The target was the J domain of the chaperone DnaJ from Vesicomyosocius okutanii: DFYEILGIAKNTDVKQIKKAYKRLAMKHHPDRVKDNKELAEKKFKEIQKAYAILSDTQKRQAYDQFG

The starting binder was an antibody Fv: VH: EVQLVQSGAEVKKPGSSVKVSCKASGYIFLMNAISWVRQAPGQGLEWMGEIYPVSDTAYYAQKFQGRVTITADESTSTAYMELSSLRSEDTAVYYCARGDTFSGLLAYWGQGTLVTVSS VL: NFMLTQPHSVSESPGKTVTISCTRSSGSISKYYVQWYQQRPGSAPTTVIYRGNKRPSGVPDRFSGSIDSSSNSASLTISGLKTEDEADYYCQSYDSSLNASVFGGGTKLTVL

Co-folded model of the target and the binder:
């Protein structure tokens, strides 16, 4: 669930979605990772996918309807 | 399609500064680093540094620390590289390139900006 | 913080195989991904190998990449050489622990 991945509510507006993404992207960025590069990359890609879908109005609407 | 379009060629005097722009399109600007790579005539590729727009954090190659400043403006999707205290050996083509966050792959390159430093 | 060393030039005949090495001076080359770029005069580099051994779409399978931990080096191998492969080749590695990317010095490939 993309909302769970970003740690936000389903009704969160786009500005707050961006803030959540920035916070998580910095936390899981490779300059903050000391071990297990593959796990960290997987988590980072999940965060990026959630943001790419939820930050676009049409993609978000489709995701909310069809999951 | 991903595009990186750089500002035009410049001729500079020793001791001056140059600021090259790199306008990105075709992707979400926050999601990737922009690296700056230069190439002097007849020489190899030299990584200068990069910026992560998501954190507004730049990192620099040790050789350029103190002379280079890399910045990004999310509102215009544009990265900038400013190199100060120019010398003749700074004559080069300067490229911006979009980096993959974990692998560091530079898959997309700007067209290059020739900066000529002449006395 | 680290250097990547490549031979200055290599040459080989069409149809043969060439291997270009890329040796890391300190730290382990196998901990981080290695990329290989091809560059022709007057053009920006293009990717031929990424993540050590993967090919982008459109790059022929005669291009391959490998990592050798014992020699602390990466290799680009081009089999079935064609005259169009004549170019400069650069390895590159990004070390996220150092927040630094490094290019090798480049190798001029001549196909005679």
């Amino acid at each position: 669930d993309f909302y769970e991945i970003l740690g936000i509510a389903k009704n969160t507006d786009v500005k707050q979605i961006k803030k959540a993404y920035k916070r998580l992207a910095m936390k899981h960025h490779p300059d903050r990772v000391k071990d297990n590069k593959e796990l960290a990359e997987k988590k980072f890609k999940e965060i990026q996918k959630a943001y790419a879908i939820l930050s676009d109005t049409q993609k978000r609407q489709a995701y909310d309807q069809f999951g | 399609e991903v595009q990186l379009v750089q500002s035009g060629a410049e001729v500079k005097k020793p001791g001056s500064s140059v600021k090259v722009s790199c306008k990105a399109s075709g992707y979400i600007f926050l999601m990737n680093a922009i690296s700056w790579v230069r190439q002097a005539p007849g020489q190899g590729l030299e990584w200068m540094g990069e910026i992560y727009p998501v954190s507004d954090t730049a990192y620099y190659a040790q050789k350029f620390q103190g002379r280079v400043t890399i910045t990004a403006d999310e509102s215009t999707s544009t990265a900038y590289m400013e190199l100060s205290s120019l010398r003749s050996e700074d004559t080069a083509v300067y490229y911006c390139a979009r980096g993959d966050t974990f692998s560091g792959l530079l898959a997309y390159w700007g067209q290059g900006t020739l900066v000529t430093v002449s006395s | 913080n680290f250097m990547l060393t490549q031979p200055h030039s290599v040459s080989e005949s069409p149809g043969k195989t060439v291997t270009i090495s890329c040796t890391r001076s300190s730290g382990s080359i196998s901990k981080y991904y290695v990329q290989w770029y091809q560059q022709r005069p007057g053009s920006a580099p293009t990717t031929v190998i990424y993540r050590g051994n993967k090919r982008p779409s459109g790059v022929p399978d005669r291009f391959s990449g490998s990592i050798d931990s014992s020699s602390n080096s990466a290799s680009l191998t081009i089999s079935g050489l064609k005259t169009e492969d004549e170019a400069d080749y650069y390895c590159q590695s990004y070390d996220s622990s150092l927040n630094a990317s490094v290019f090798g010095g480049g190798t001029k490939l001549t196909v005679l």

Binder residues carry the prefix H: (heavy chain) or L: (light chain), and target residues have none. Numbering is sequential along each chain and follows no antibody scheme.

The site was largely helical. CDR-H1 lay against K18, Y21, K22, Q48, Y51 and A52, CDR-H2 extended towards M26 and H29, and CDR-H3 covered P30, A40, E41 and F44. Salt bridges joined the framework residue H:E74 to K18 and K22, and L:R51 to E41. All structures and effects of sequence changes were computed, not measured. Each variant was built on and compared with the best design so far, termed the template.

The first variant combined H:M31F/H:N32Y in CDR-H1. H:M31 had rested against Y21, Q48 and Y51, whereas H:N32 had no persistent contact. For this variant, predicted affinity rose, and it became the template. H:F31 kept the methionine's contacts, including a backbone hydrogen bond to Q48, and also reached A52, while H:Y32 stayed off the target. The ring probably filled this patch more completely, although the two replacements were not separated.

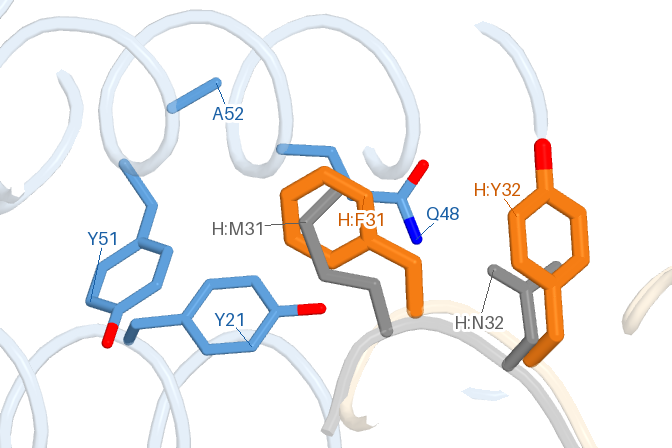
H:M31F/H:N32Y near Y21, Q48, Y51 and A52, with old side chains in gray, new ones in orange and target residues in blue. Only one of the repeated predictions is pictured each time, with dashes for its possible hydrogen bonds; only those that persist from model to model count as bonds in the text.

H:L30V shortened the neighbouring leucine, which lay against K18, Y21 and K22. When it was introduced, modelled affinity fell. The valine only grazed Y21, suggesting that leucine's length was needed to reach the ring and the aliphatic stems of the lysines.

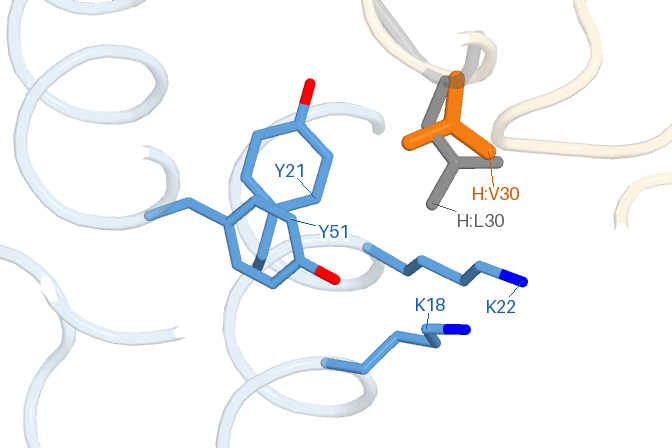
H:L30V beside K18, Y21 and K22.

In CDR-H3, H:T101E replaced a threonine that touched P30 and F44. With this replacement, the predicted hold on the target loosened greatly. No reliable pose emerged, so contacts could not explain the loss, but a longer, charged side chain was plausibly ill suited to this nonpolar surface.

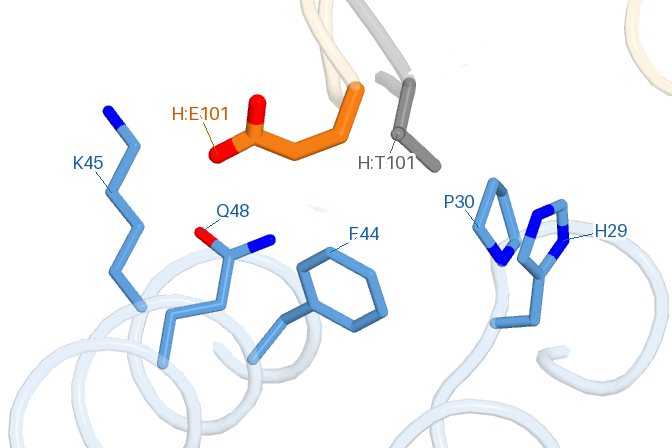
H:T101E superimposed on the template's pose, near H29, P30 and F44.

H:S55V altered a CDR-H2 serine in contact with M26. Once it was in the sequence, expected affinity was lower. Valine touched H29 as well as M26, so the added contact brought no net benefit, perhaps because the position suited a small, polar residue.

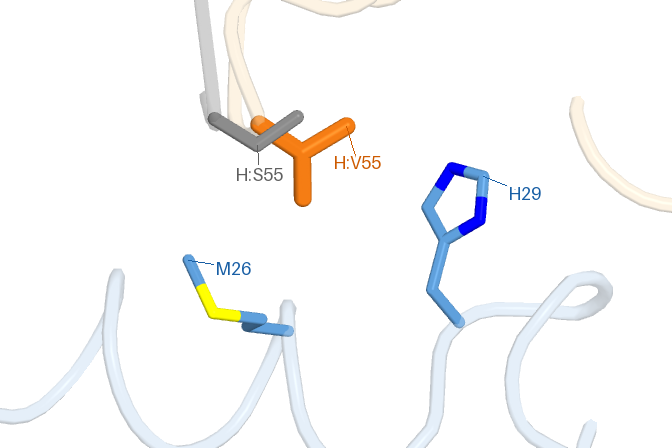
H:S55V beside M26 and H29.

H:F102A/L:N99R changed a CDR-H3 ring seated against P30, A40, E41 and F44, and a CDR-L3 asparagine that brushed D31. Carrying both, the Fv was predicted to bind worse than the template. The pose shifted, alanine retained only E41, and L:R99 approached the similarly charged R32. Lost packing, repulsion or both could have been responsible.

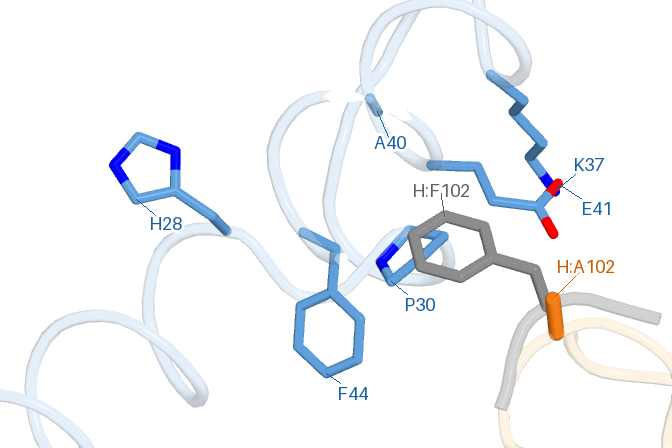
H:F102A with P30, A40, E41 and F44.

H:F31L/H:Y59L exchanged two aromatic residues for leucine. The former had covered Y21, Q48, Y51 and A52, and the latter had lightly touched D31. For this variant, computed affinity fell sharply. The complex could not be modelled with confidence, which left the structural cause and each replacement's share unresolved.

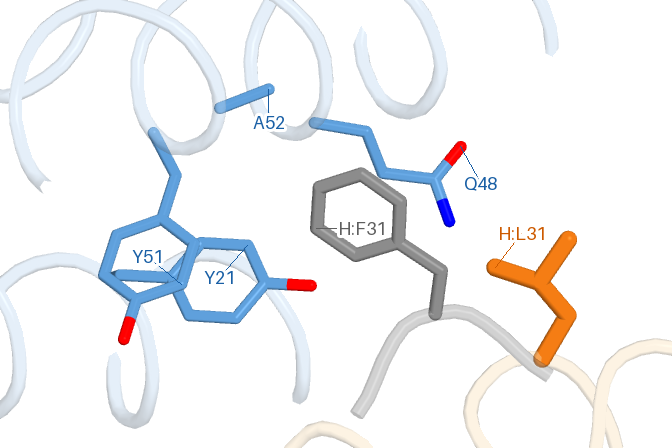
H:F31L with Y21, Q48, Y51 and A52.

H:Y59H/H:G99A changed the same tyrosine near D31, along with a CDR-H3 glycine that had no stable target contact. When the pair was introduced, predicted affinity rose, and both were carried forward. Histidine still only skimmed D31 and alanine formed no lasting contact, so the contacts did not account for the gain.

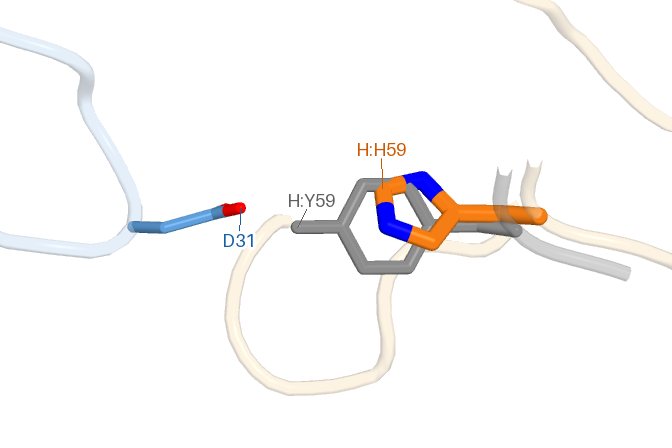
H:Y59H near D31.

L:N99K replaced the asparagine in marginal contact with D31. With lysine there, the modelled hold tightened, and this variant became the template. L:K99 settled against D31, while H:L30 gained a backbone hydrogen bond to Y21 and H:V54 gained contacts with A25 and M26. Charge complementarity may have helped, although no salt bridge appeared. Arginine had been tested only alongside H:F102A, which could have masked a similar benefit.

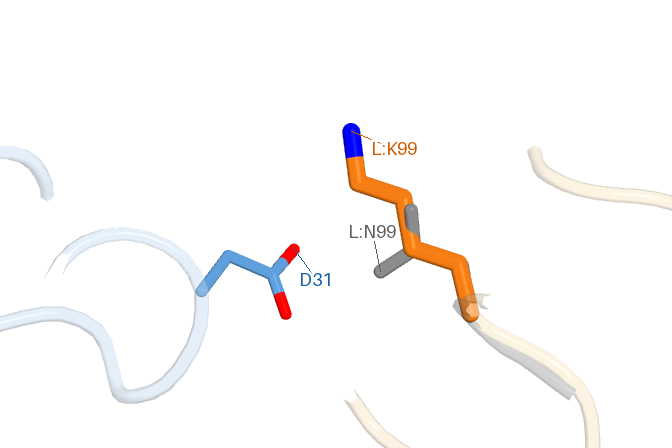
L:N99K near D31.

H:F102I/L:S96K altered the ring spanning P30, A40, E41 and F44, and a CDR-L3 serine hydrogen-bonded to K37. Carrying these, the Fv was expected to bind far worse than the template. Isoleucine lost A40 and F44, and L:K96 formed a salt bridge with D31 but lay near the positive K37. H:T101 gained hydrogen bonds to H29, whereas H:Y52 left H29 and the CDR-H1 backbone bonds to Y21 and Q48 disappeared. The new polar contacts apparently could not offset these losses.

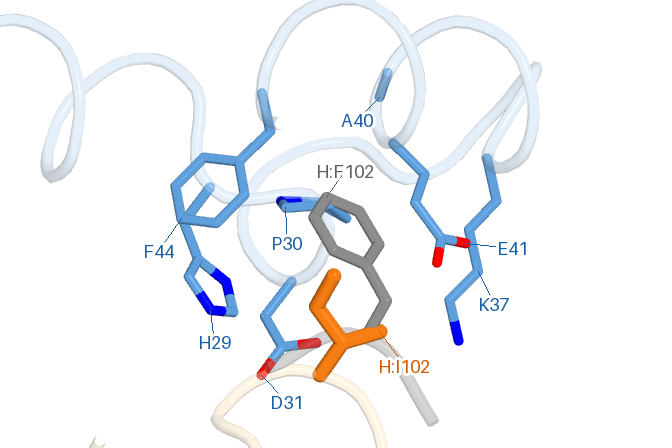
H:F102I with P30, A40, E41 and F44.

H:D100G removed a CDR-H3 aspartate lying close to the likewise negative E41. Once glycine was in place, predicted affinity was lower. It made no steady contact, and although H:S103 gained a hydrogen bond to D31, H:L30 lost its bond to Y21 and H:V54 left A25 and M26. Added loop flexibility may have outweighed any relief of repulsion.

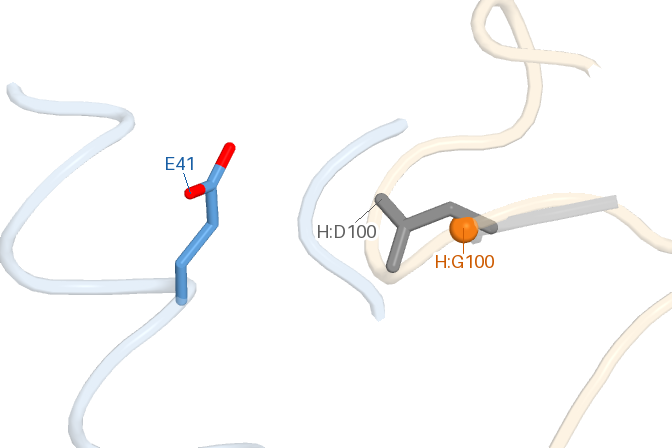
H:D100G near E41.

H:I28L/L:R51Y replaced an isoleucine resting on Y51 and A52, and the CDR-L2 arginine paired with E41. For this variant, modelled affinity dropped steeply. Leucine kept only A52, and the new tyrosine merely grazed E41 and K45. Elsewhere, H:H59 gained a hydrogen bond to D31 and H:V54 lost M26. The missing salt bridge was a likely contributor, but could not be separated from the reduced packing.

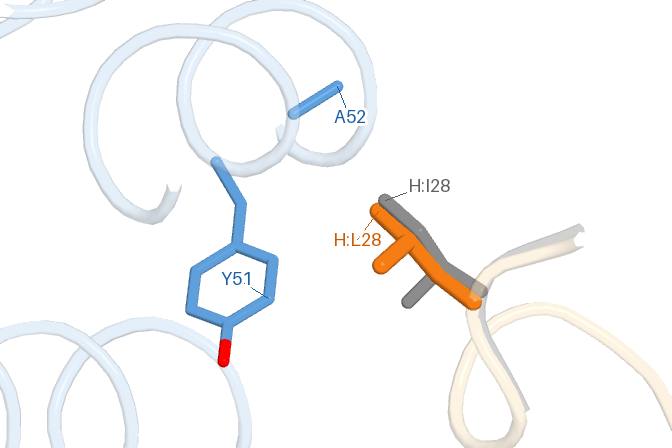
H:I28L beside Y51 and A52.

H:S55Y put a large ring in place of the serine next to M26. When it entered the binder, computed affinity fell. Tyrosine touched M26 and H29, but H:V54 lost M26 and H:L30 lost its bond to Y21. As with valine, extra bulk seemed poorly accommodated.

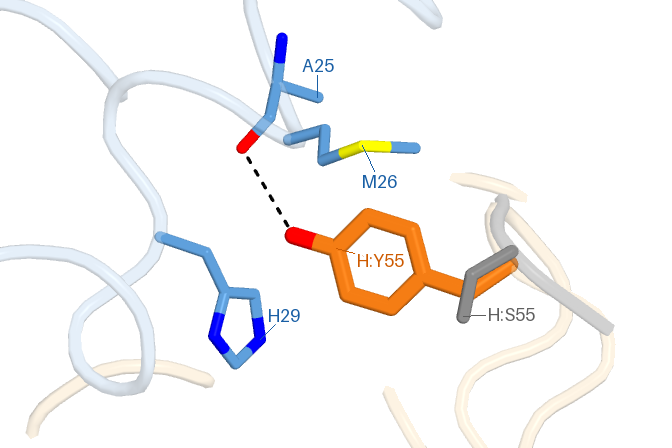
H:S55Y with A25, M26 and H29.

H:F102Q changed only the phenylalanine covering P30, A40, E41 and F44. With glutamine, the predicted hold loosened greatly. Only P30 and E41 remained in contact, H:V54 traded A25 and M26 for Y21, and the H:L30 backbone bond was lost. Every replacement at this position had given up A40 and F44, suggesting that the ring was needed to span this hydrophobic patch.

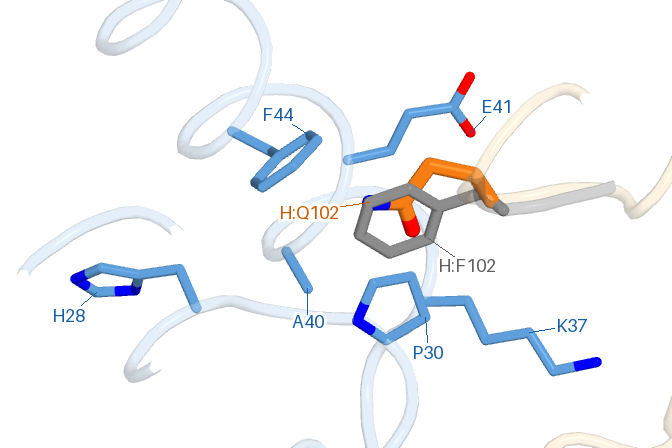
H:F102Q with P30, A40, E41 and F44.

H:F31L/H:S55F removed the ring lying on Y21, Q48, Y51 and A52, and enlarged the serine touching M26. Once both were present, expected affinity was much lower. Leucine lost Y51 and A52. H:F55 took over A25 and M26 from H:V54, which gained Y21, while H:L30 lost K22 and L:Y33 formed a hydrogen bond to E41. Thinner packing in CDR-H1 and crowding in CDR-H2 may both have contributed.

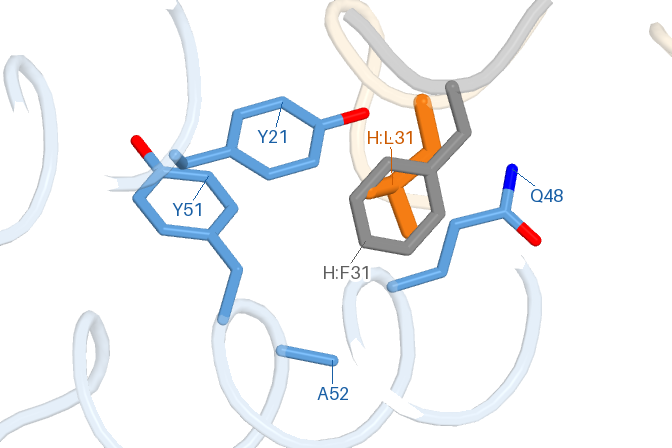
H:F31L beside Y21, Q48, Y51 and A52.

H:F31N/H:T101L changed that same phenylalanine and the threonine now touching H29, P30 and F44. Carrying the pair, the Fv was predicted to bind worse than the template. Asparagine kept Q48 and hydrogen-bonded to Y21 but lost Y51 and A52, and leucine retained only F44. CDR-H2 gained contacts with H29, P30 and D31, while H:V54 lost M26 and H:L30 its bond to Y21. A poorer fit at either replaced position could have explained the decline.

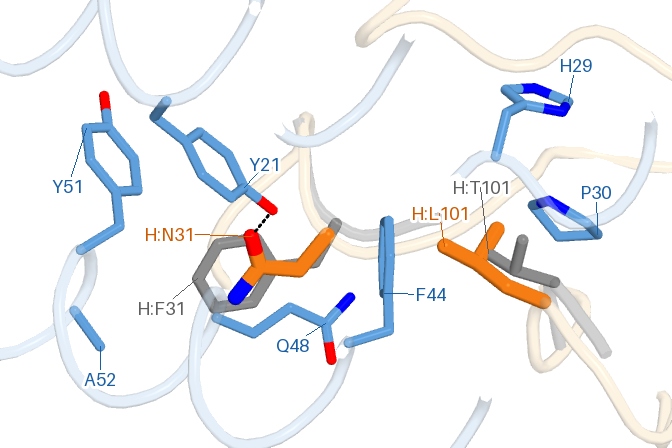
H:F31N/H:T101L with Y21, P30, F44 and Q48.

L:R51K exchanged the arginine paired with E41 for another basic residue. For this variant, predicted affinity stayed about level, and the template was retained. Lysine preserved the salt bridge, although H:T101 lost contact with H29. Positive charge therefore appeared to matter more than which side chain supplied it.

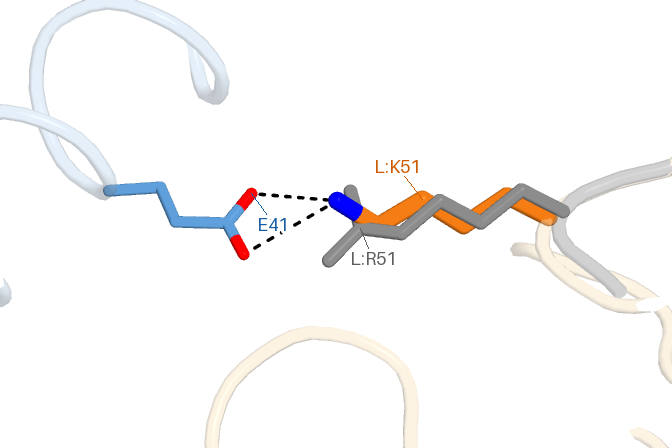
L:R51K near E41.

The best design overall carried H:M31F/H:N32Y/H:Y59H/H:G99A/L:N99K. It had a confidently modelled interface and was predicted to bind far better than the starting Fv.

Its sequence was: VH: EVQLVQSGAEVKKPGSSVKVSCKASGYIFLFYAISWVRQAPGQGLEWMGEIYPVSDTAHYAQKFQGRVTITADESTSTAYMELSSLRSEDTAVYYCARADTFSGLLAYWGQGTLVTVSS VL: NFMLTQPHSVSESPGKTVTISCTRSSGSISKYYVQWYQQRPGSAPTTVIYRGNKRPSGVPDRFSGSIDSSSNSASLTISGLKTEDEADYYCQSYDSSLKASVFGGGTKLTVL

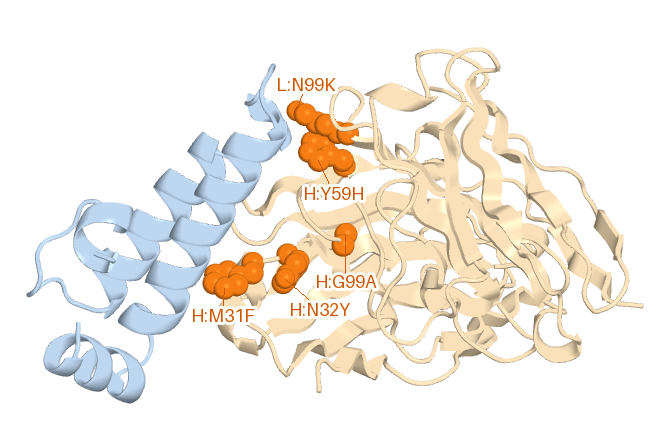
The final complex, with the target in pale blue, the binder in pale orange and side chains that differ from the start as orange spheres.

Taken together, the predictions favoured an interface carried by phenylalanines, with H:F102 across P30, A40, E41 and F44, and H:F31 across Y21, Q48, Y51 and A52, although the latter was tested only in pairs. Around these, they preferred the reach of H:L30, a small serine at H:55 and a compact, uncharged threonine at H:101. Basic residues suited the target's acidic groups, with arginine or lysine at L:51 facing E41 and lysine at L:99 facing D31. H:E74 remained paired with K18 and K22 but was never varied. The predictions argued against removing either phenylalanine, shortening H:L30, enlarging H:S55, placing glutamate at H:101 or reducing H:D100 to glycine, even where such a replacement added a contact or removed an apparent charge conflict.